# Fitting an antibody to a Rhodococcus carrier domain

The surface this antibody Fv covers is a hydrophobic stretch of helix, bordered by acidic side chains and loops that carry several serines. It belongs to a carrier domain-containing protein from Rhodococcus.

Target sequence: MQRSQFDSVLAALAPESVVAPDRPFSQSSIDSLGVVNILVAIEDAFGVEFDEQSLTAGMALSPDVLFDTVSNLAAA

Starting antibody: VH: EVKLEESGGGLVQPGGSMKLSCATSGFTSSYYLIDWVRQSPEKGLEWVAEILIYRYPSATYYAESVKGRFTISRDDSKRRVYLQMNTLRAEDTGIYYCTGIDVDLGTFAYWGQGTLVTVSA VL: DVVMTQTPLSLPVSLGNQASISCRSSQSLLNSQGDNSLHWYLQKPGQSPKLLIYKASNRASGVPDRFSGSGSGTDFTLKISRVEAEDLGVYFCSQRVQILVTFGSGTKLEIK

The predicted pose of the binder on its target:
């Protein structure tokens, strides 16, 4: 999976606040509804389905962590 | 109609534990967000925790003041959300509200009646 | 954290007069969808808070049109054009521009 494709999906939903790849969403100008919308859009765009074992970062979830998660799910 | 009802509050000593329960019903969307908000005379309204009710049971968020001491959880079979409170302190005293976010309004549209938690020696 | 500053803390008003409550935030509440994520609640004596205004200016269902919200960015106002006895209580603003929600300290509306 290409990082540039992931970044394009993310930017369409929260362009300025989520271009910092190592910043947790919890420290960005995005609320929990915004985060859910990103998760749903990523599932749709990359044909993956998040579950309990794949989403464990909690408050530490960032674009980098999410990209690694999606990459691991897509490789399976 | 959405209905939220809290229970489990009471008197507890500092360092003790308590588990609050929120009965939830009437949500019609494929996902919804349930929060705990507490109220005290000293601090007013203070957001405590949030859980996403969907297929992501580990999507939880906590205020820094309770992180590591409180755990929000769910039991889908009973339609309940819980707040496990450990290592309680006097500053945790207050009325605890279970609230729900309306996805279209983007904020706390649904509130329970509250349950009182008193942390006192 | 986004700090919410609410003024005044106490607001005595005569019935039929206008009331105005200010809420200011330490950073912009404008979100990526163009909404101001600023909300107003009324807590009547002995009751839970209830949603009054969402996204700065939209009245929740059942809220009379004498309530209006305005403002953008960091500076917001709630107005009651003609205060009635049922409007007594504490008014809170809140932000949800971030996951970490914060509230104003409240404004107690009292009848003179």
């Amino acid at each position: 999976m290409q990082r540039s494709q992931f970044d394009s999906v993310l930017a369409a939903l929260a362009p300025e606040s989520v271009v910092a790849p190592d910043r947790p969403f919890s420290q960005s100008s995005i609320d929990s509804l915004g985060v859910v919308n990103i998760l749903v859009a990523i599932e749709d765009a990359f044909g993956v389905e998040f579950d309990e074992q794949s989403l464990t970062a909690g408050m530490a979830l960032s674009p980098d962590v999410l990209f690694d998660t999606v990459s691991n799910l897509a490789a399976a | 109609e959405v209905k939220l009802e809290e229970s489990g509050g009471g008197l507890v000593q500092p360092g003790g534990s308590m588990k609050l329960s929120c009965a939830t019903s009437g949500f019609t969307s494929s996902y919804y967000l349930i929060d705990w908000v507490r109220q005290s005379p000293e601090k007013g309204l203070e957001w405590v925790a949030e859980i996403l009710i969907y297929r992501y049971p580990s999507a939880t968020y906590y205020a820094e003041s309770v992180k590591g001491r409180f755990t929000i959880s769910r039991d889908d079979s009973k339609r309940r959300v819980y707040l496990q409170m450990n290592t309680l302190r006097a500053e945790d005293t207050g009325i605890y509200y279970c609230t729900g976010i309306d996805v279209d309004l983007g904020t706390f549209a649904y509130w329970g009646q509250g349950t009182l938690v008193t942390v006192s020696a | 954290d986004v700090v919410m500053t609410q003024t005044p803390l106490s607001l005595p008003v005569s019935l039929g007069n206008q009331a105005s409550i200010s809420c200011r935030s330490s950073q912009s509440l404008l979100n990526s969808q163009g909404d101001n994520s600023l909300h107003w609640y009324l807590q009547k004596p002995g009751q839970s808070p209830k949603l009054l205004i969402y996204k700065a200016s939209n009245r929740a269902s059942g809220v009379p049109d004498r309530f209006s919200g305005s403002g953008s960015g960091t500076d917001f106002t709630l107005k009651i054009s003609r205060v009635e006895a049922e409007d007594l209580g504490v008014y809170f603003c809140s932000q949800r521009v971030q996951i970490l929600v914060t509230f104003g300290s409240g404004t107690k509306l009292e009848i003179k």

Every structure and binding outcome here comes from computation, with nothing measured experimentally. Antibody residues are labelled heavy or light, and each chain is numbered sequentially. Each mutant is made from, and compared with, the best design so far, called the incumbent.

## Mutant 1

Problem: What does heavy Arg55Ile/Ser58Gly do?

Solution: Predicted affinity is much lower. Heavy Arg55, in CDR-H2, forms salt bridges with target Glu43 and Glu49, while heavy Ser58 only grazes target Glu52. The mutant cannot be placed reliably, perhaps because isoleucine offers the acidic patch no charge.

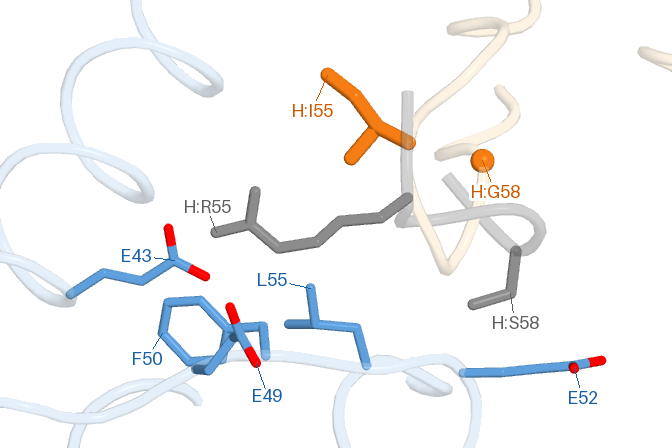
Heavy Arg55Ile/Ser58Gly is overlaid on the earlier pose, with old side chains gray, new ones orange and target residues, including Glu43, Glu49 and Glu52, blue. In every panel, a dashed line is a polar contact in that particular model; the text goes by what most predictions agree on, which may be fewer bonds.

## Mutant 2

Problem: How does heavy Leu33Lys/light Arg96Leu fare?

Solution: It is predicted to be severely damaging, and no convincing complex emerges. In the incumbent, heavy Leu33 rests against target Leu33, while light Arg96 pairs with target Asp31 and hydrogen-bonds to target Ser32. Burying lysine's charge against a hydrophobic helix is plausibly costly.

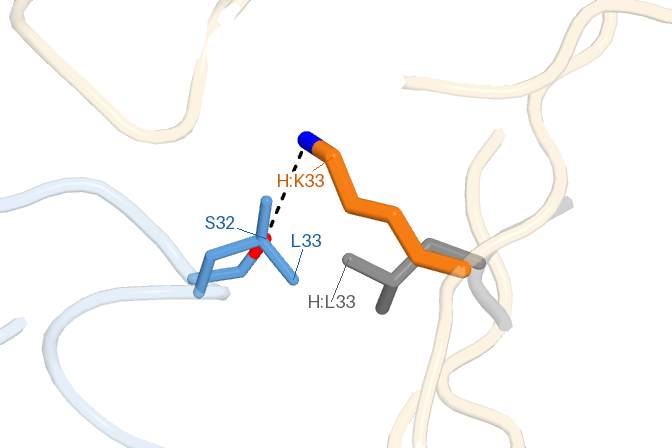
Heavy Leu33Lys appears beside target Ser32 and Leu33.

## Mutant 3

Problem: What follows from heavy Tyr31Leu/light Arg96His?

Solution: Predicted affinity is lower. Leucine preserves heavy Tyr31's packing on target Val36, but histidine merely brushes target Asp31, giving up arginine's salt bridge and hydrogen bond. New packing between heavy Tyr61 and target Ser26 apparently does not compensate.

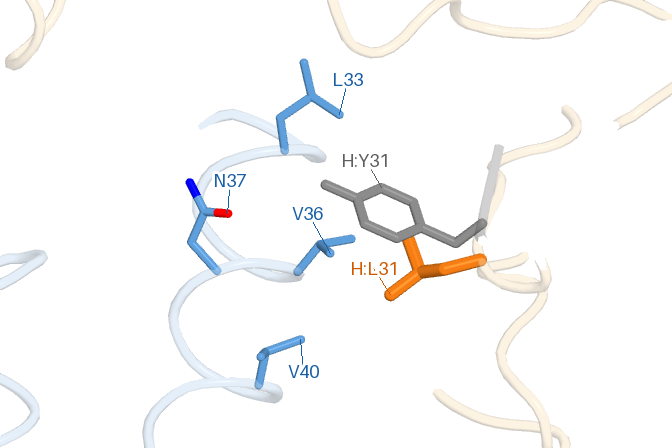
Heavy Tyr31Leu is shown with target Val36, Asn37 and Val40.

## Mutant 4

Problem: What should we expect of heavy Leu33Tyr/Arg55Gln?

Solution: Predicted affinity is far lower, with no dependable structure. Tyrosine may crowd target Leu33, and neutral glutamine cannot reproduce arginine's salt bridges to target Glu43 and Glu49.

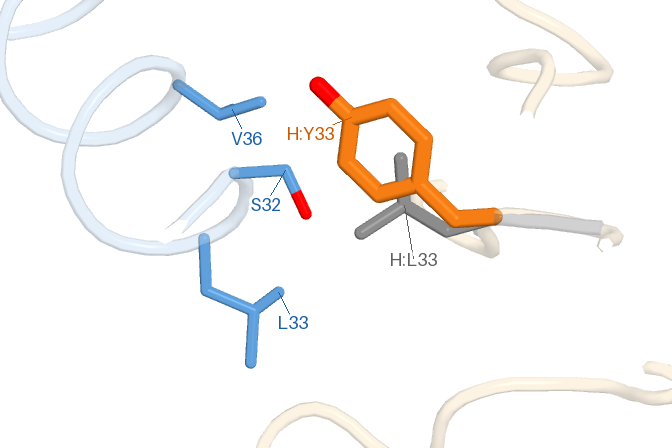
Heavy Leu33Tyr is overlaid on the earlier pose near target Ser32, Leu33 and Val36.

## Mutant 5

Problem: Which way does heavy Leu33Phe/light Ser32Gly move the prediction?

Solution: The pair is predicted to be damaging. Phenylalanine extends the contact with target Leu33 to Ser32 and Val36. In CDR-L1, glycine trades serine's hydrogen bond to the target Leu13 backbone for a backbone bond with target Ser29. Light Ile99 gains target Met59 but stops packing on target Ser26, Asp31 and Ser32, which may outweigh the gains.

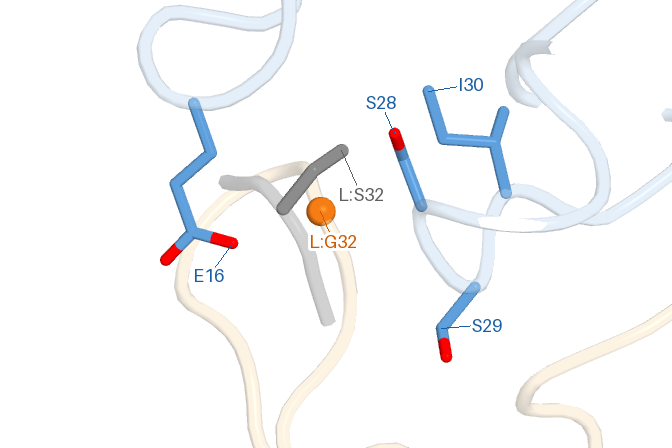
Light Ser32Gly appears near target Ser28, Ser29 and Ile30, with the old antibody overlaid on the new pose.

## Mutant 6

Problem: What happens with heavy Arg55Gly/light Gln98Ser?

Solution: Predicted affinity is much lower, and the binding geometry is uncertain. Light Gln98 only skims the target loop from Ser28 to Asp31, so losing heavy Arg55's salt bridges seems the likelier cause.

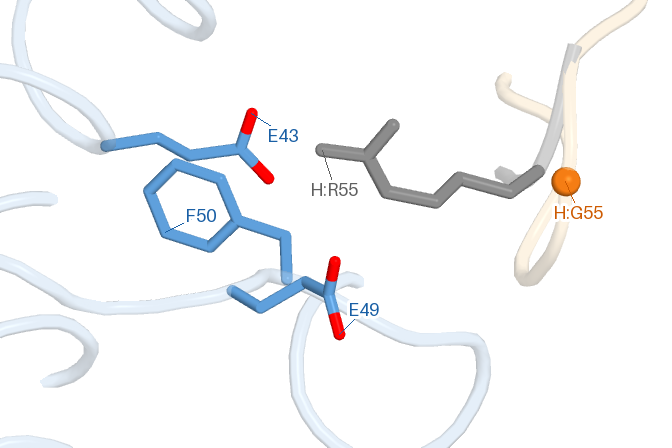
Heavy Arg55Gly is overlaid on the earlier pose beside target Glu43, Glu49 and Phe50.

## Mutant 7

Problem: How does the interface respond to light Gln98Glu/Ile99Leu?

Solution: The mutations are predicted to be very damaging, leaving no trustworthy pose. Light Ile99, in CDR-L3, packs against target Ser26, Asp31 and Ser32 and shares a backbone hydrogen bond with target Ile30. Leucine's different branching may spoil that fit, while glutamate may repel target Asp31.

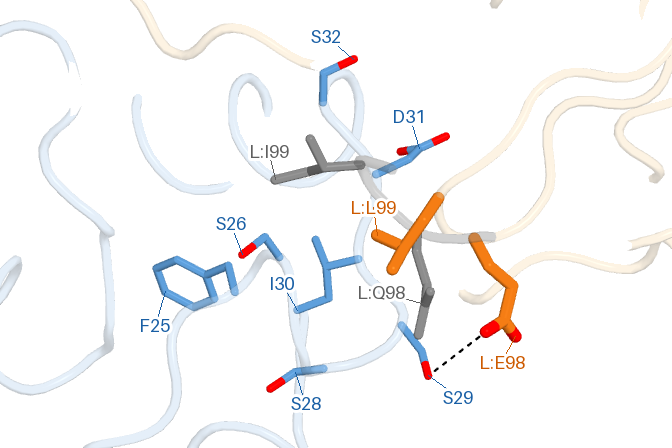
Light Gln98Glu/Ile99Leu is shown with target Ser26, Ile30, Asp31 and Ser32.

## Mutant 8

Problem: What is the effect of heavy Tyr31Asp/Tyr56Glu?

Solution: Predicted affinity is far lower, and the antibody's placement is unclear. Heavy Tyr31 lies on target Val36, and heavy Tyr56 on target Phe50 and Leu55. Carboxylates probably make poor partners for these nonpolar spots on an acidic protein.

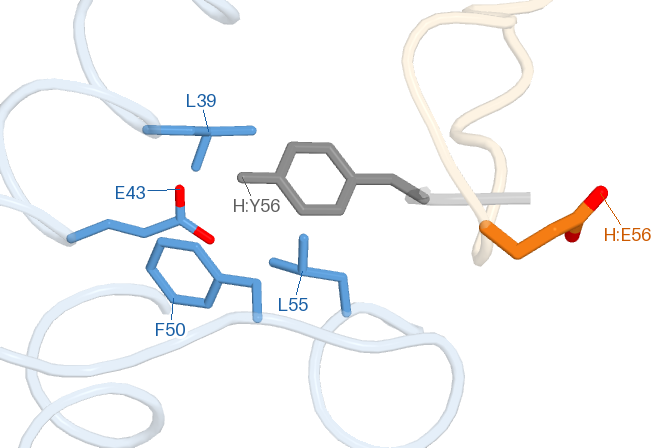
Heavy Tyr56Glu is overlaid on the earlier pose near target Glu43, Phe50 and Leu55.

## Mutant 9

Problem: Where does heavy Pro57Ala/light Val97Ile lead?

Solution: Predicted affinity is higher, making this the incumbent. Proline packs on target Glu52, whereas alanine meets target Asp51 and Leu55. Heavy Leu52, Tyr54 and Ser58 gain packing on target Val35, Leu39 and Ala57, respectively. Light Ile97 sits loosely, without valine's backbone bond to target Ile30. Removing proline may let CDR-H2 settle, though neither mutation is tested alone.

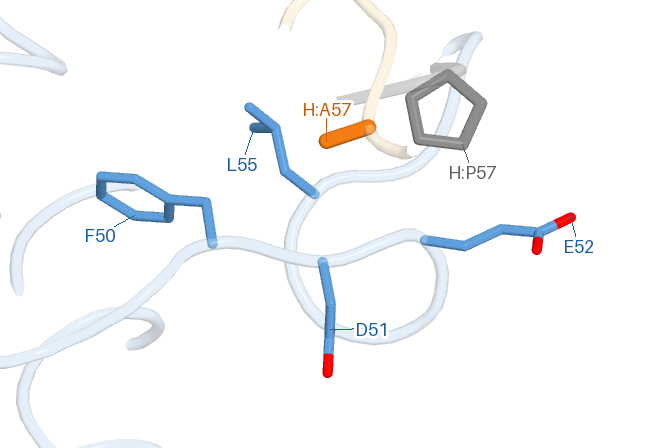
Heavy Pro57Ala appears near target Asp51, Glu52 and Leu55, with the old antibody overlaid on the new pose.

## Mutant 10

Problem: What comes of heavy Glu50Pro/Tyr56Leu?

Solution: Predicted affinity is much lower, without a credible complex. Heavy Tyr56 only grazes target Glu52 in this incumbent. Suspicion therefore falls on proline, which removes heavy Glu50's hydrogen bond to target Ser32 and may distort the backbone.

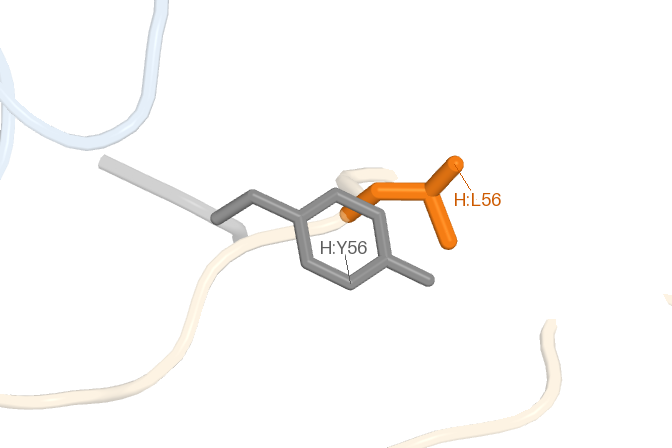
Heavy Tyr56Leu is shown with no target residue near enough to draw.

## Mutant 11

Problem: How does heavy Tyr54His/light Ile99Tyr compare?

Solution: It is predicted to be strongly damaging, and the antibody shifts. Heavy Tyr54 covers target Val36, Leu39 and Val40 and hydrogen-bonds to target Glu43; histidine instead meets target Leu55. Light Tyr99 leaves isoleucine's site around target Ile30 for target Met59, perhaps because its ring is too bulky.

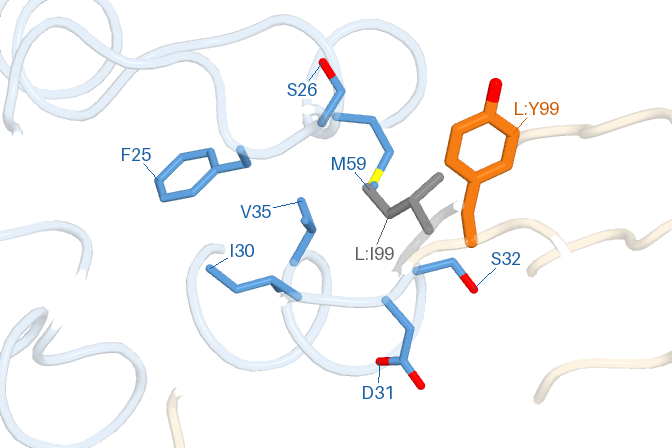
Light Ile99Tyr appears with target Ser26, Ile30, Asp31 and Met59.

## Mutant 12

Problem: What does heavy Glu50Ala/Ile101Val bring?

Solution: Predicted affinity is far lower, and no pose is reliable. Alanine cannot keep glutamate's hydrogen bond to target Ser32, and shortening heavy Ile101 in CDR-H3 may loosen its packing on target Leu33.

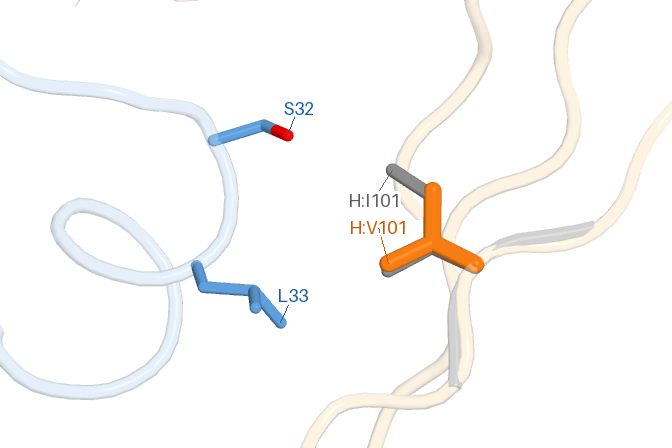
Heavy Ile101Val is overlaid on the earlier pose beside target Ser32 and Leu33.

## Mutant 13

Problem: How does heavy Val103Phe/light Arg96Leu turn out?

Solution: It is predicted to be advantageous and becomes the incumbent. Valine reaches only target Leu33, while phenylalanine also covers target Val36. Heavy Tyr31 gains packing on target Val40, and heavy Tyr54 hydrogen-bonds to that residue's backbone. Fuller coverage of the helix plausibly outweighs the losses at target Ser32: light Arg96's hydrogen bond and light Ile99's packing.

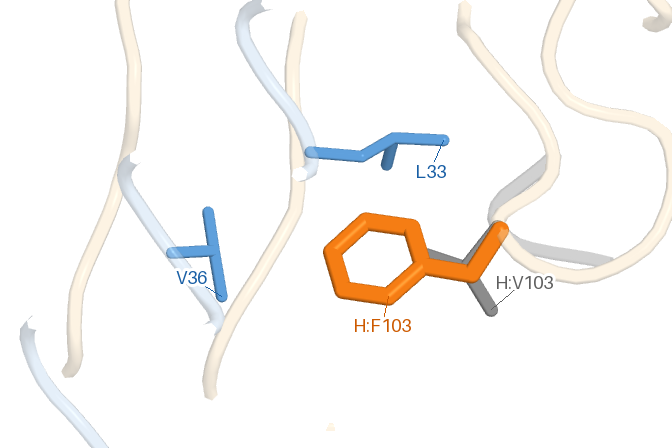
Heavy Val103Phe is shown beside target Leu33 and Val36.

## Mutant 14

Problem: What results from heavy Phe103Val/light Ile97Val?

Solution: Predicted affinity is much lower. Light Val97 recovers its backbone bond with target Ile30, but heavy Val103 no longer reaches target Val36. Heavy Tyr54 and Ser58 also lose packing on target Leu39 and Ala57, suggesting that heavy-chain packing matters more than the recovered bond.

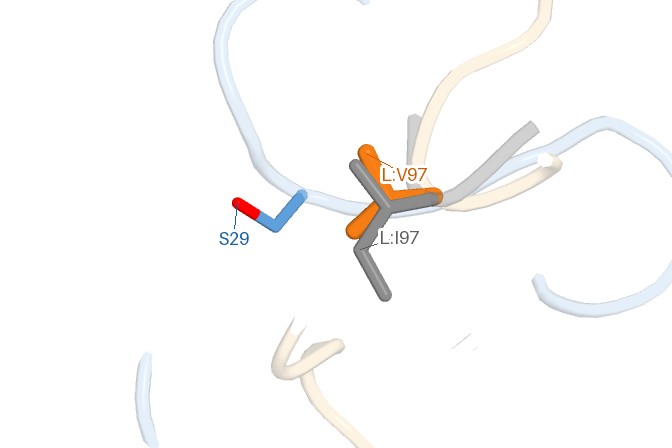
Light Ile97Val appears near target Ser29.

## Mutant 15

Problem: What might heavy Ala57Asn/light Ile99Asp do?

Solution: The pair is predicted to be severely damaging, and its binding mode is unresolved. Asparagine may fit poorly where alanine meets target Asp51 and Leu55. Aspartate replaces a nonpolar side chain lying against target Phe25, Ser26 and Asp31, probably adding repulsion.

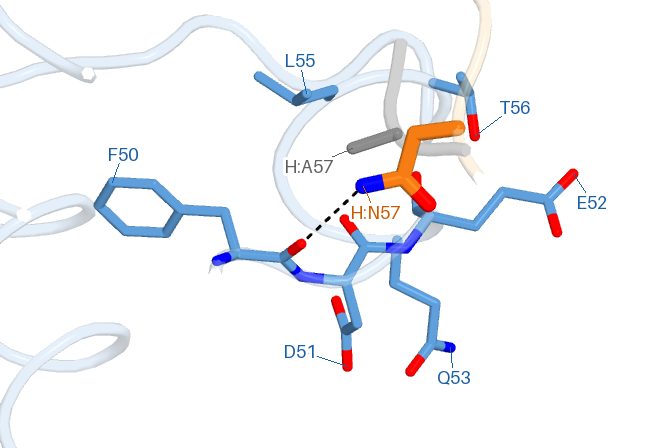
Heavy Ala57Asn is shown with target Phe50, Asp51, Glu52 and Leu55.

## Mutant 16

Problem: How does heavy Tyr54Ile/light Leu96Arg perform?

Solution: Predicted affinity is higher, and both mutations are kept. Isoleucine retains tyrosine's packing on target Leu39 but gives up its contacts with target Val40 and Glu43. Heavy Tyr31 now hydrogen-bonds to that glutamate, heavy Leu33 gains target Val36, and light Arg96 restores its bond to target Ser32. Together these may more than repay the lost ring.

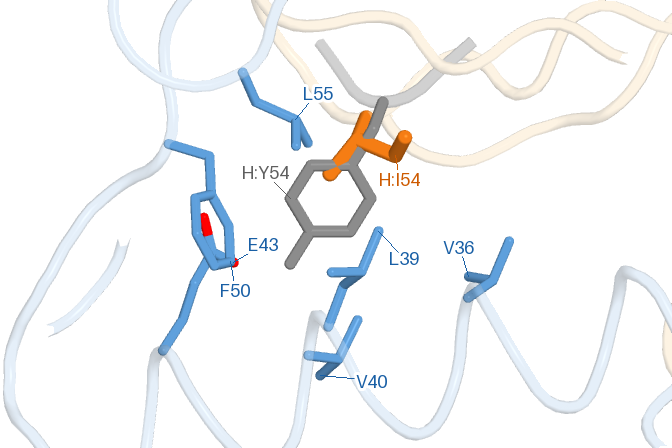
Heavy Tyr54Ile appears with target Val36, Leu39, Val40 and Glu43.

## What the target asks of a binder

Mutant 16 is the best design, with predicted affinity far higher than the starting antibody's. It carries heavy Tyr54Ile/Pro57Ala/Val103Phe and light Val97Ile.

Final antibody: VH: EVKLEESGGGLVQPGGSMKLSCATSGFTSSYYLIDWVRQSPEKGLEWVAEILIIRYASATYYAESVKGRFTISRDDSKRRVYLQMNTLRAEDTGIYYCTGIDFDLGTFAYWGQGTLVTVSA VL: DVVMTQTPLSLPVSLGNQASISCRSSQSLLNSQGDNSLHWYLQKPGQSPKLLIYKASNRASGVPDRFSGSGSGTDFTLKISRVEAEDLGVYFCSQRIQILVTFGSGTKLEIK

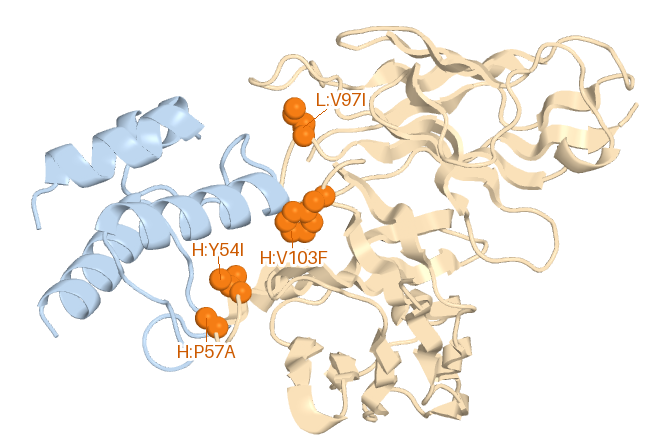
The final complex shows the target in pale blue and the antibody in pale orange, with side chains that differ from the start as orange spheres.

Because the mutations come in pairs, preferences at single positions are inferences. The predictions favor hydrophobic coverage of the target helix from Leu33 to Val40, supplied by heavy Tyr31, Leu33, Leu52, Ile54, Ile101 and Phe103. They also favor small heavy Ala57 against target Phe50, Asp51 and Leu55, and light Ile99 fitted to the loop around target Ile30.

Among polar contacts, they favor positive heavy Arg55 facing target Glu43 and Glu49, and heavy Glu50 hydrogen-bonding to target Ser32. Light Arg96 bonds to that serine too, but appears more replaceable. The predictions argue against removing heavy Arg55 or Glu50, putting charges on nonpolar contacts, enlarging heavy Leu33 and replacing light Ile99.